Designing a minibinder against a Thoeris anti-defense Tad2 family protein

The target is a Thoeris anti-defense Tad2 family protein from Bacillaceae.

Target sequence: MNIQEATKIALKEGKFIARTNFKDHAKIQPTNGIGGCILSMVDNSKEPRGGWQPSADDLIADDWTVIEGDYGKYTTAKIKGITIEL

Starting binder sequence: SLELDAAEKAAADRAVAFLKARDYGALRNFQYGQAFPDSVSEDDREEYRYSLNFLIFWAEQNPSDKSIRKAGEVMVIFARIIRQ

Co-folded model of the target and the binder:
Amino acid sequence: MNIQEATKIALKEGKFIARTNFKDHAKIQPTNGIGGCILSMVDNSKEPRGGWQPSADDLIADDWTVIEGDYGKYTTAKIKGITIEL
Amino acid sequence: SLELDAAEKAAADRAVAFLKARDYGALRNFQYGQAFPDSVSEDDREEYRYSLNFLIFWAEQNPSDKSIRKAGEVMVIFARIIRQ
């Protein structure tokens, strides 16, 4: 499906979007919040990052899909190698 | 030390108010409008902005008063760390 169709479903169902070639590794949560689209690893091995920006190829791609996912539990936040407990 | 000085406490109170109100315009101004010294690199400024995206998201997932207070305080602590 295209990015618009996938985004509408993901917003409605509280799920994630990914292209077929990275869906096993990364997931994107579309949001209306200031963080915009939130990129995270499917296995949550890294802290989620807001501000994911599509390439032109991403915008026109037809291999978008809706995937299940979560963020796990967050107990820390990190900046410049410094970790703070939340 | 994670203890905030008076100016930092005032900034944290503003951040907390913006998080509670879901005032995303004010949160963006807080995020992008930090008056960092010219010595702070663009890479560090970007890292600050991305780290705040996570804190704002975390506060949305954990909307208790305690968690929102913590998020607002950490937003200010991160600005201190970037300034150092």

All structures here are computed, and every verdict on binding comes from assessing those models rather than from measurement.

The first mutant has leucine in place of Tyr24 and aspartate in place of Glu60, and it is predicted to bind better. Leucine rests against the target's Ile34, as tyrosine did, while neither acid at position 60 holds a steady contact. Elsewhere, binder Tyr48 takes over from Ser51 against target Ile79, and Ser51 hydrogen-bonds to the backbone of target Lys78. Neither replacement can be credited alone, and both enter the parent sequence.

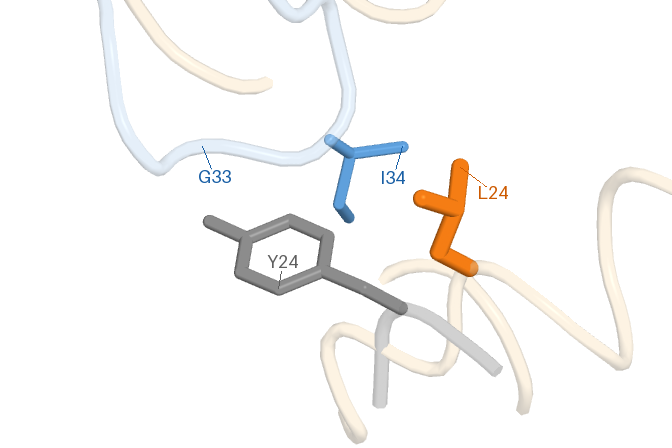
Leucine in place of Tyr24 near target Gly33 and Ile34, with the old side chain gray, the new one orange and target residues blue. These views use one predicted model apiece and draw its polar contacts as dashes; the description keeps to bonds found in a majority of the models.

With aspartate in place of Asn53, the binder is predicted to bind much better. Asparagine only lay against the target's Gly50. Aspartate, similar in size but negatively charged, forms a salt bridge with target Arg49, and its backbone hydrogen-bonds to that of Gly50. Binder Arg28 and Ile56 also engage this loop. The new charge pair probably drives the gain, and Asp53 joins the parent sequence.

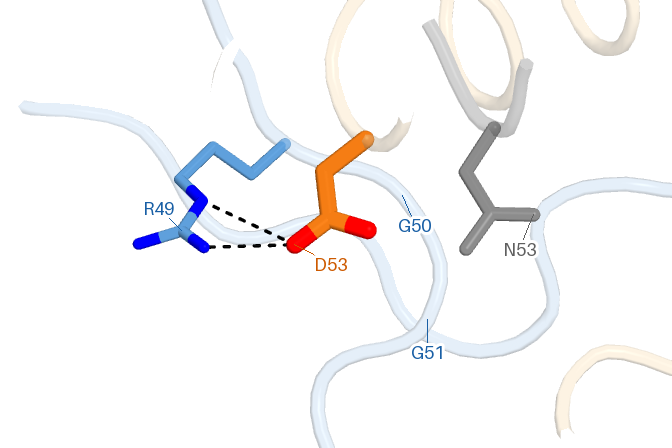
Aspartate in place of Asn53, with target Arg49, Gly50 and Gly51.

Glutamate in place of Arg22 is predicted to be deleterious. Arginine hydrogen-bonds to the backbone of target Asn32 and lies along Gly33 and Ile34, whereas glutamate keeps only the Ile34 contact. A carboxylate cannot donate a hydrogen bond to a backbone carbonyl, which may explain the loss. Arg22 stays.

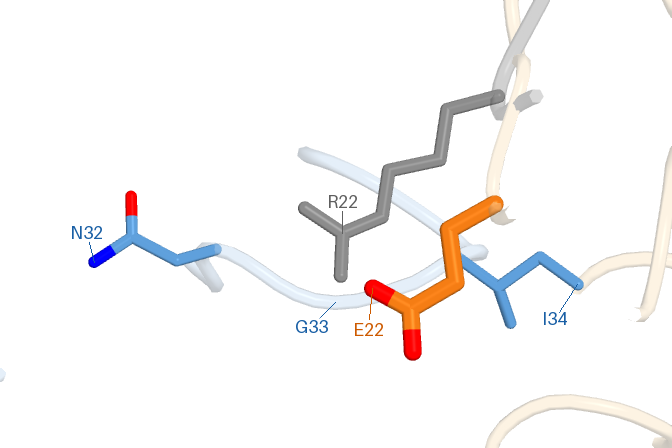
Glutamate in place of Arg22, with target Asn32, Gly33 and Ile34.

A mutant with methionine in place of Arg22 and glutamate in place of Asp60 is predicted to bind much worse. Methionine finds no stable contact. In the current parent sequence, Asp60 hydrogen-bonds to the backbone of target Ile34 and Gly35 and touches Gly33 and Ile38. Glutamate keeps those bonds but loses contact with Ile38, and binder Arg28 releases target Gly50 and Gly51. Either replacement could be responsible, and neither is kept.

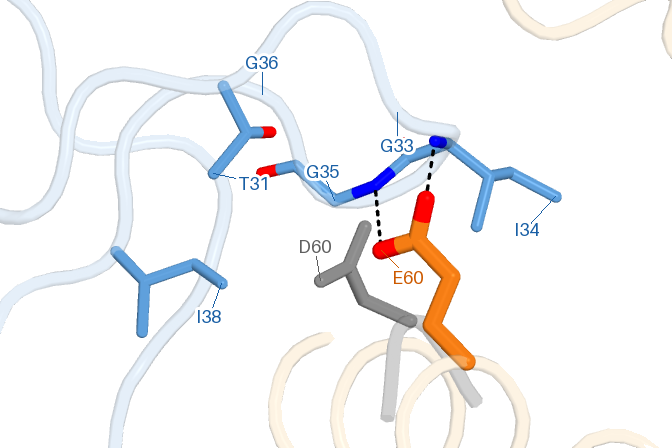
Glutamate in place of Asp60, with target Gly33, Ile34, Gly35 and Ile38.

Tyrosine in place of Phe57 is predicted to be strongly deleterious. Both rings sit among the target's Ile38, Pro48, Tyr71 and Tyr74, and tyrosine loses only a contact with target Arg49. So small a difference does not readily explain the outcome. The parent sequence is unchanged.

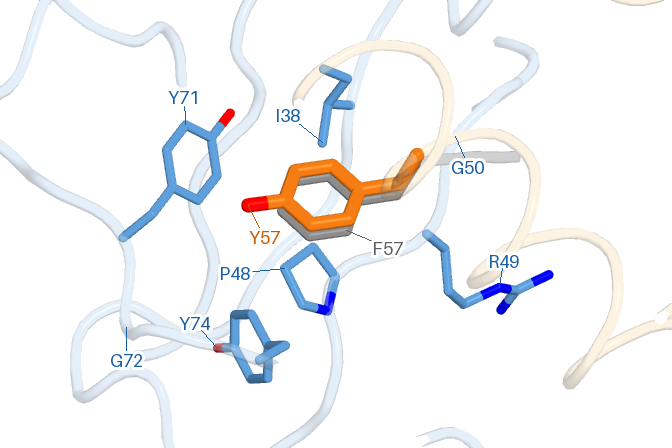
Tyrosine in place of Phe57, with target Ile38, Pro48, Arg49, Tyr71 and Tyr74.

Aspartate in place of Ser51 gives a mutant predicted to bind worse. Serine's hydrogen bond to the backbone of target Lys78 disappears, and the new negative charge lies near the target's Glu47, making repulsion a likely cause. Binder Leu2 and Tyr48 also lose their nonpolar contacts. The replacement is dropped.

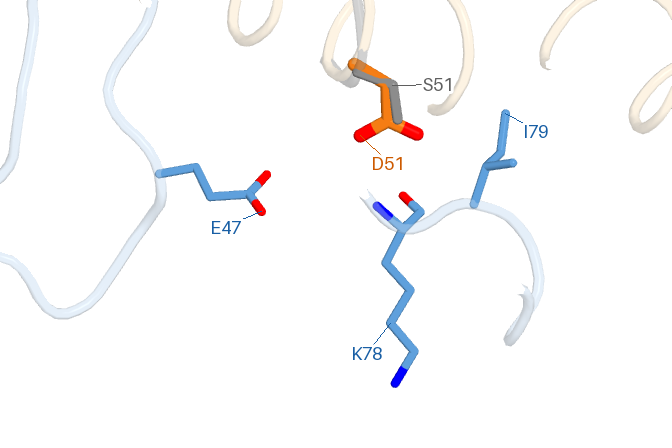
Aspartate in place of Ser51, with target Glu47, Lys78 and Ile79.

With tryptophan in place of Phe54, the binder is predicted to bind far worse. Phenylalanine nestles among target Glu47, Pro48, Tyr74, Ala77 and Leu86. Tryptophan retains only Pro48 and Tyr74 of these, though it adds a hydrogen bond to the backbone of Thr76. The binder shifts and its Arg22 loses hold, suggesting that the larger ring does not fit. Phe54 stays.

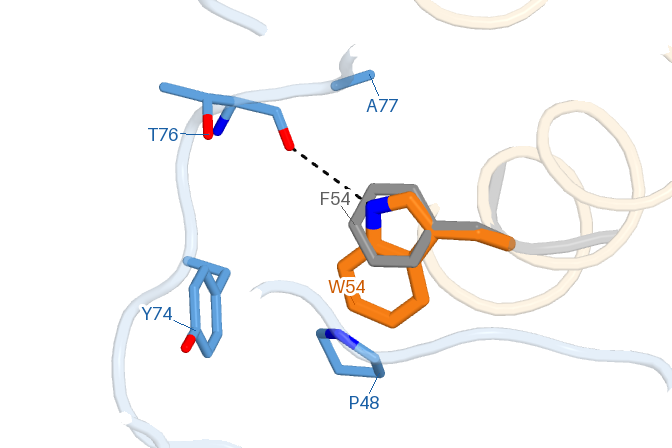
Tryptophan in place of Phe54, with target Pro48, Tyr74, Thr76 and Ala77 and the old binder laid onto the new pose.

Histidine in place of Leu19, together with arginine in place of Glu47, is predicted to be strongly deleterious. Leu19 only grazes target Ile34, but the binder's Glu47 lies against target Ile79 and Lys80 and hydrogen-bonds to the Lys80 backbone. The mutant cannot be placed reliably, so its contacts are unknown. A positive charge beside lysine is a plausible problem, although histidine may contribute. Both are discarded.

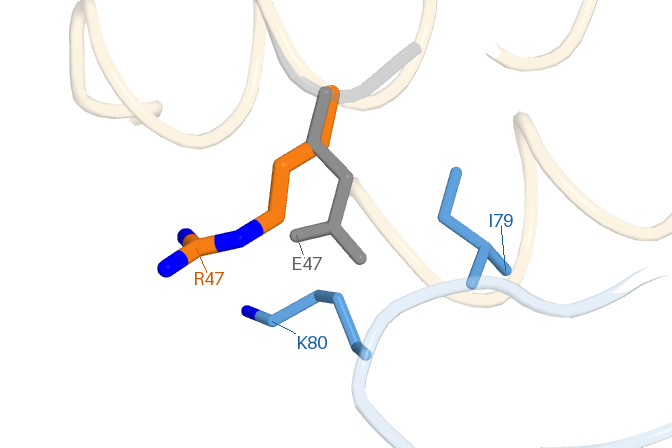
Arginine in place of binder Glu47, laid onto the earlier pose beside target Ile79 and Lys80.

Tyrosine in place of Asp60 is predicted to bind much worse. Aspartate's backbone hydrogen bonds to target Ile34 and Gly35 vanish, the ring finds no lasting partner, and binder Arg22 leaves the same loop. A small carboxylate seems suited to accepting bonds from backbone amides where a bulky ring is not. Asp60 remains.

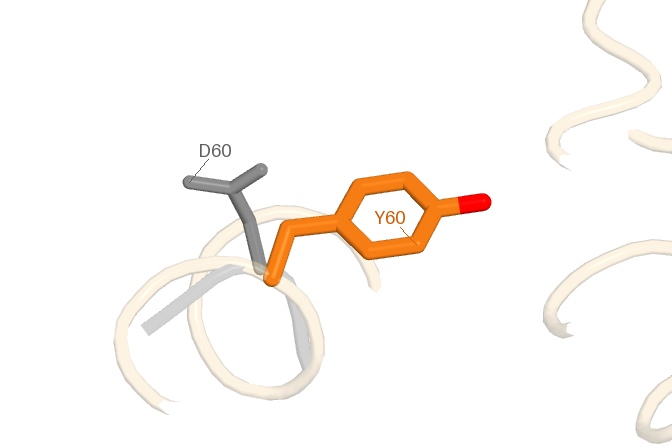
Tyrosine in place of Asp60, with the old binder laid onto the new pose and no target residue close enough to draw.

The next mutant has asparagine in place of Asp53 and glutamate in place of Asp60, and it is predicted to bind far worse. Asparagine hydrogen-bonds to the backbone of target Gly50 but gives up the salt bridge with target Arg49. Glutamate now merely brushes target Gly33 and Ile34. The result fits the earlier predicted benefit of Asp53, though the two effects cannot be separated. Both aspartates stay.

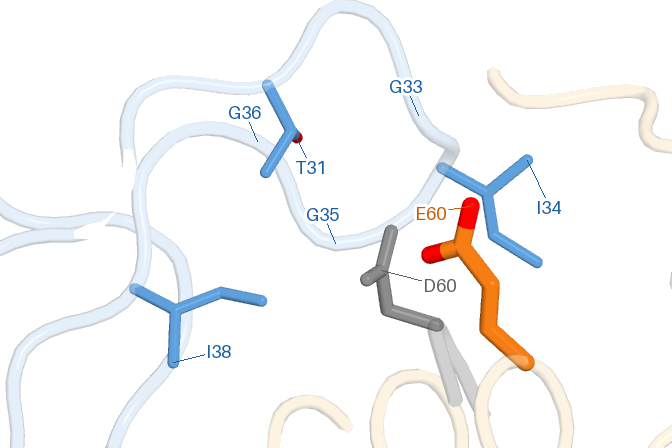
Glutamate in place of Asp60, with target Gly33, Ile34, Gly35 and Ile38.

Combining alanine in place of Ser51 with tyrosine in place of Phe57 is predicted to be beneficial. Alanine gives up serine's hydrogen bond and lightly touches target Lys78 and Ile79. Tyrosine again sits among target Ile38, Pro48, Tyr71 and Tyr74, without phenylalanine's Arg49 contact. Since tyrosine alone fared much worse, its effect appears to depend on position 51, though the contacts do not show why. Alanine is not tested alone. Both replacements enter the parent sequence.

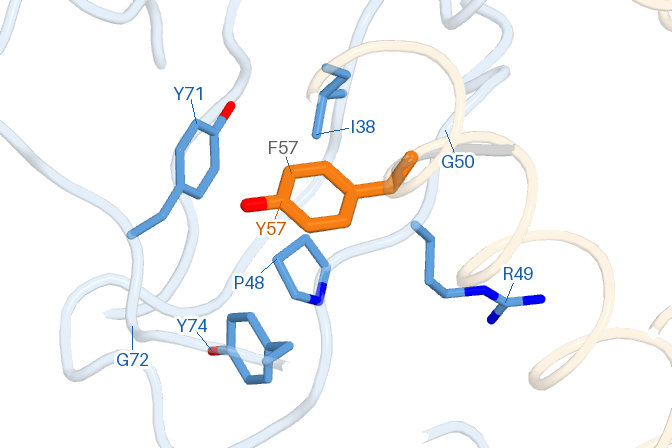
Tyrosine in place of Phe57, with target Ile38, Pro48, Arg49, Tyr71 and Tyr74.

With serine in place of Arg28 and valine in place of Asp60, the mutant is predicted to bind much worse. Arginine hydrogen-bonds to the backbone of target Gly50 and Gly51, while the short serine touches Ile34 instead. Valine makes no steady contact and lacks aspartate's hydrogen-bonding group. Two polar anchors go at once, so the cost cannot be apportioned. Neither replacement is kept.

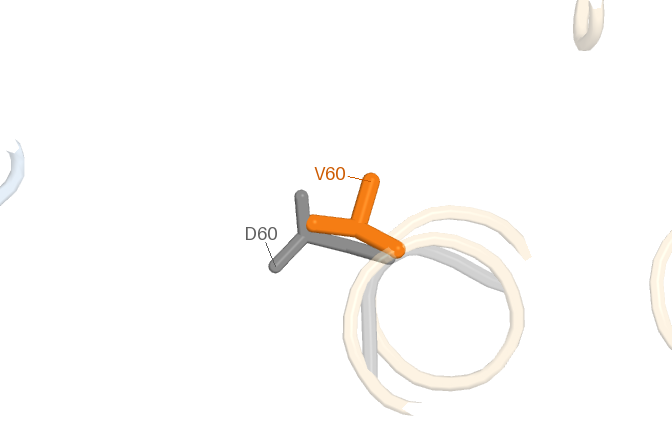
Valine in place of Asp60, with the old binder laid onto the new pose and no target residue near enough to show.

Arginine in place of Leu24, paired with isoleucine in place of Arg28, is predicted to be strongly deleterious. The new arginine lies against target Ile34, which leucine only grazes, but isoleucine makes none of Arg28's bonds to target Gly50 and Gly51. Binder Arg22 also loses its contacts. An arginine at 24 apparently cannot stand in for one at 28, and the parent sequence stands.

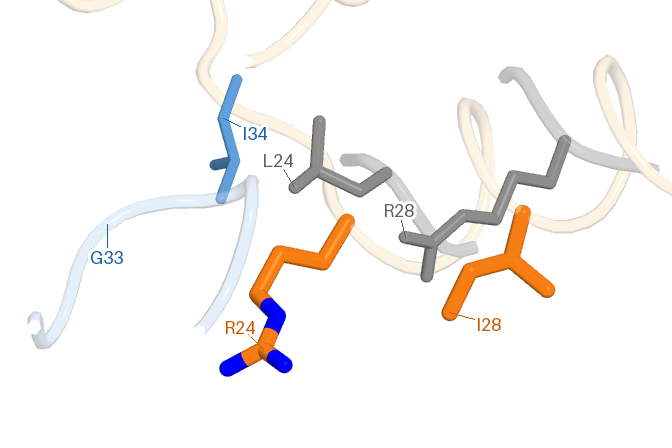
Arginine in place of Leu24 and isoleucine in place of Arg28, with target Gly33 and Ile34 and the old binder laid onto the new pose.

A mutant carrying leucine in place of Asp60 and glutamate in place of Ile82 is predicted to bind far worse. Its position on the target is too uncertain for contacts to be read. Leucine's side chain cannot supply aspartate's hydrogen bonds, and glutamate puts a charge where the binder's Ile82 lay against target Ile79 and Lys80. Either could be costly, and both are dropped.

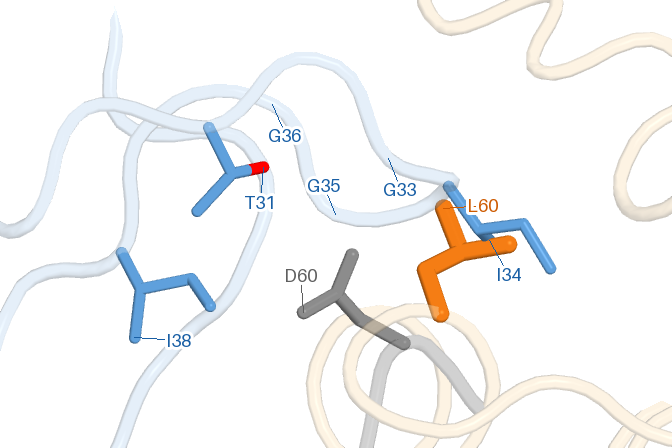
Leucine in place of Asp60, laid onto the earlier pose beside target Gly33, Ile34, Gly35 and Ile38.

Tyrosine in place of the binder's Arg49, with alanine in place of Ile56, is predicted to be strongly deleterious. The arginine only skims the target's own Arg49, and tyrosine has no stable contact. Isoleucine rests on target Gly50, whereas alanine touches Ile34. Binder Arg22 and Tyr50 lose hydrogen bonds too. The smaller alanine may loosen the fit, but its effect is not isolated. The pair is set aside.

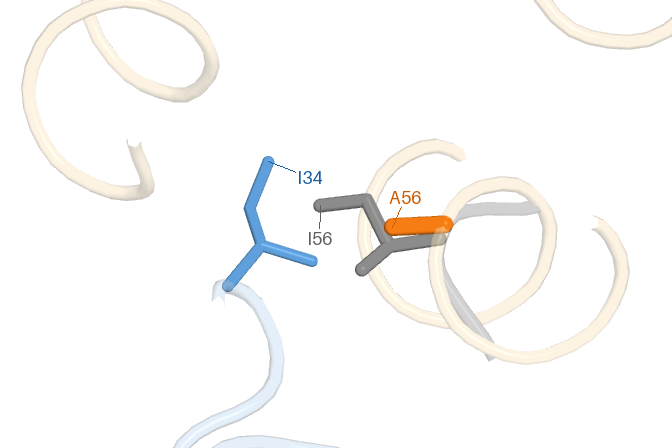
Alanine in place of Ile56, with target Ile34 and the old binder laid onto the new pose.

With asparagine in place of Leu2, the binder is predicted to bind much worse. Leucine sits against target Ile84, which the polar asparagine hardly reaches. Losing this hydrophobic pairing probably matters, though one contact may not explain so large a drop. Leu2 stays.

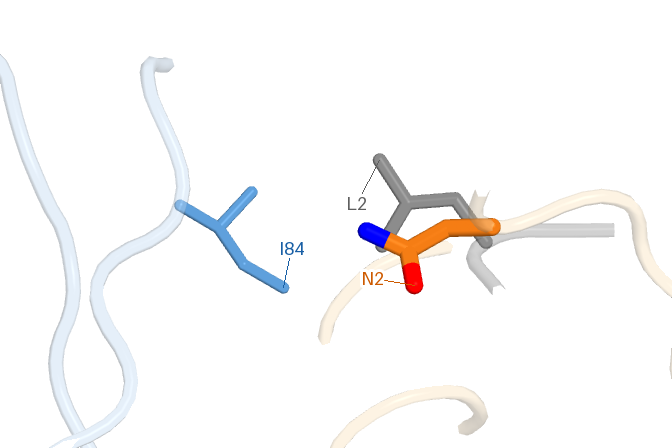
Asparagine in place of Leu2, with target Ile84.

The best design carries Leu24, Ala51, Asp53, Tyr57 and Asp60. It is predicted to bind far better than the starting binder, and its interface is modelled with confidence.

Final binder sequence: SLELDAAEKAAADRAVAFLKARDLGALRNFQYGQAFPDSVSEDDREEYRYALDFLIYWADQNPSDKSIRKAGEVMVIFARIIRQ

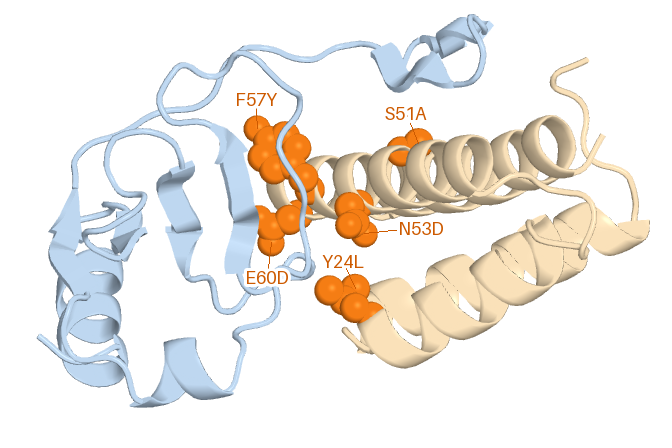
The final complex, with the target pale blue, the binder pale orange and side chains that differ from the start as orange spheres.

The predictions favor a nonpolar core held by well-placed polar anchors. Binder Phe54 and an aromatic ring at 57 cover the patch around target Pro48 and Tyr74, with tyrosine at 57 favored only alongside Ala51. Binder Leu2, Ile77, Phe78, Ile81 and Ile82 supply hydrophobic cover for the stretch from target Ile79 to Ile84, while binder Asp44 and Glu47 meet target Lys80.

On the target's loops, the predictions favor aspartate at binder position 53 to pair with target Arg49, aspartate at 60 for the backbone of Ile34 and Gly35, and arginines at 22 and 28 for the backbone of Asn32, Gly50 and Gly51. They disfavor an acid at 22 or 51, tryptophan at 54, tyrosine at 60 and asparagine at 2. Other departures from Asp60 or Arg28 also fare poorly in the models, although only paired replacements test them.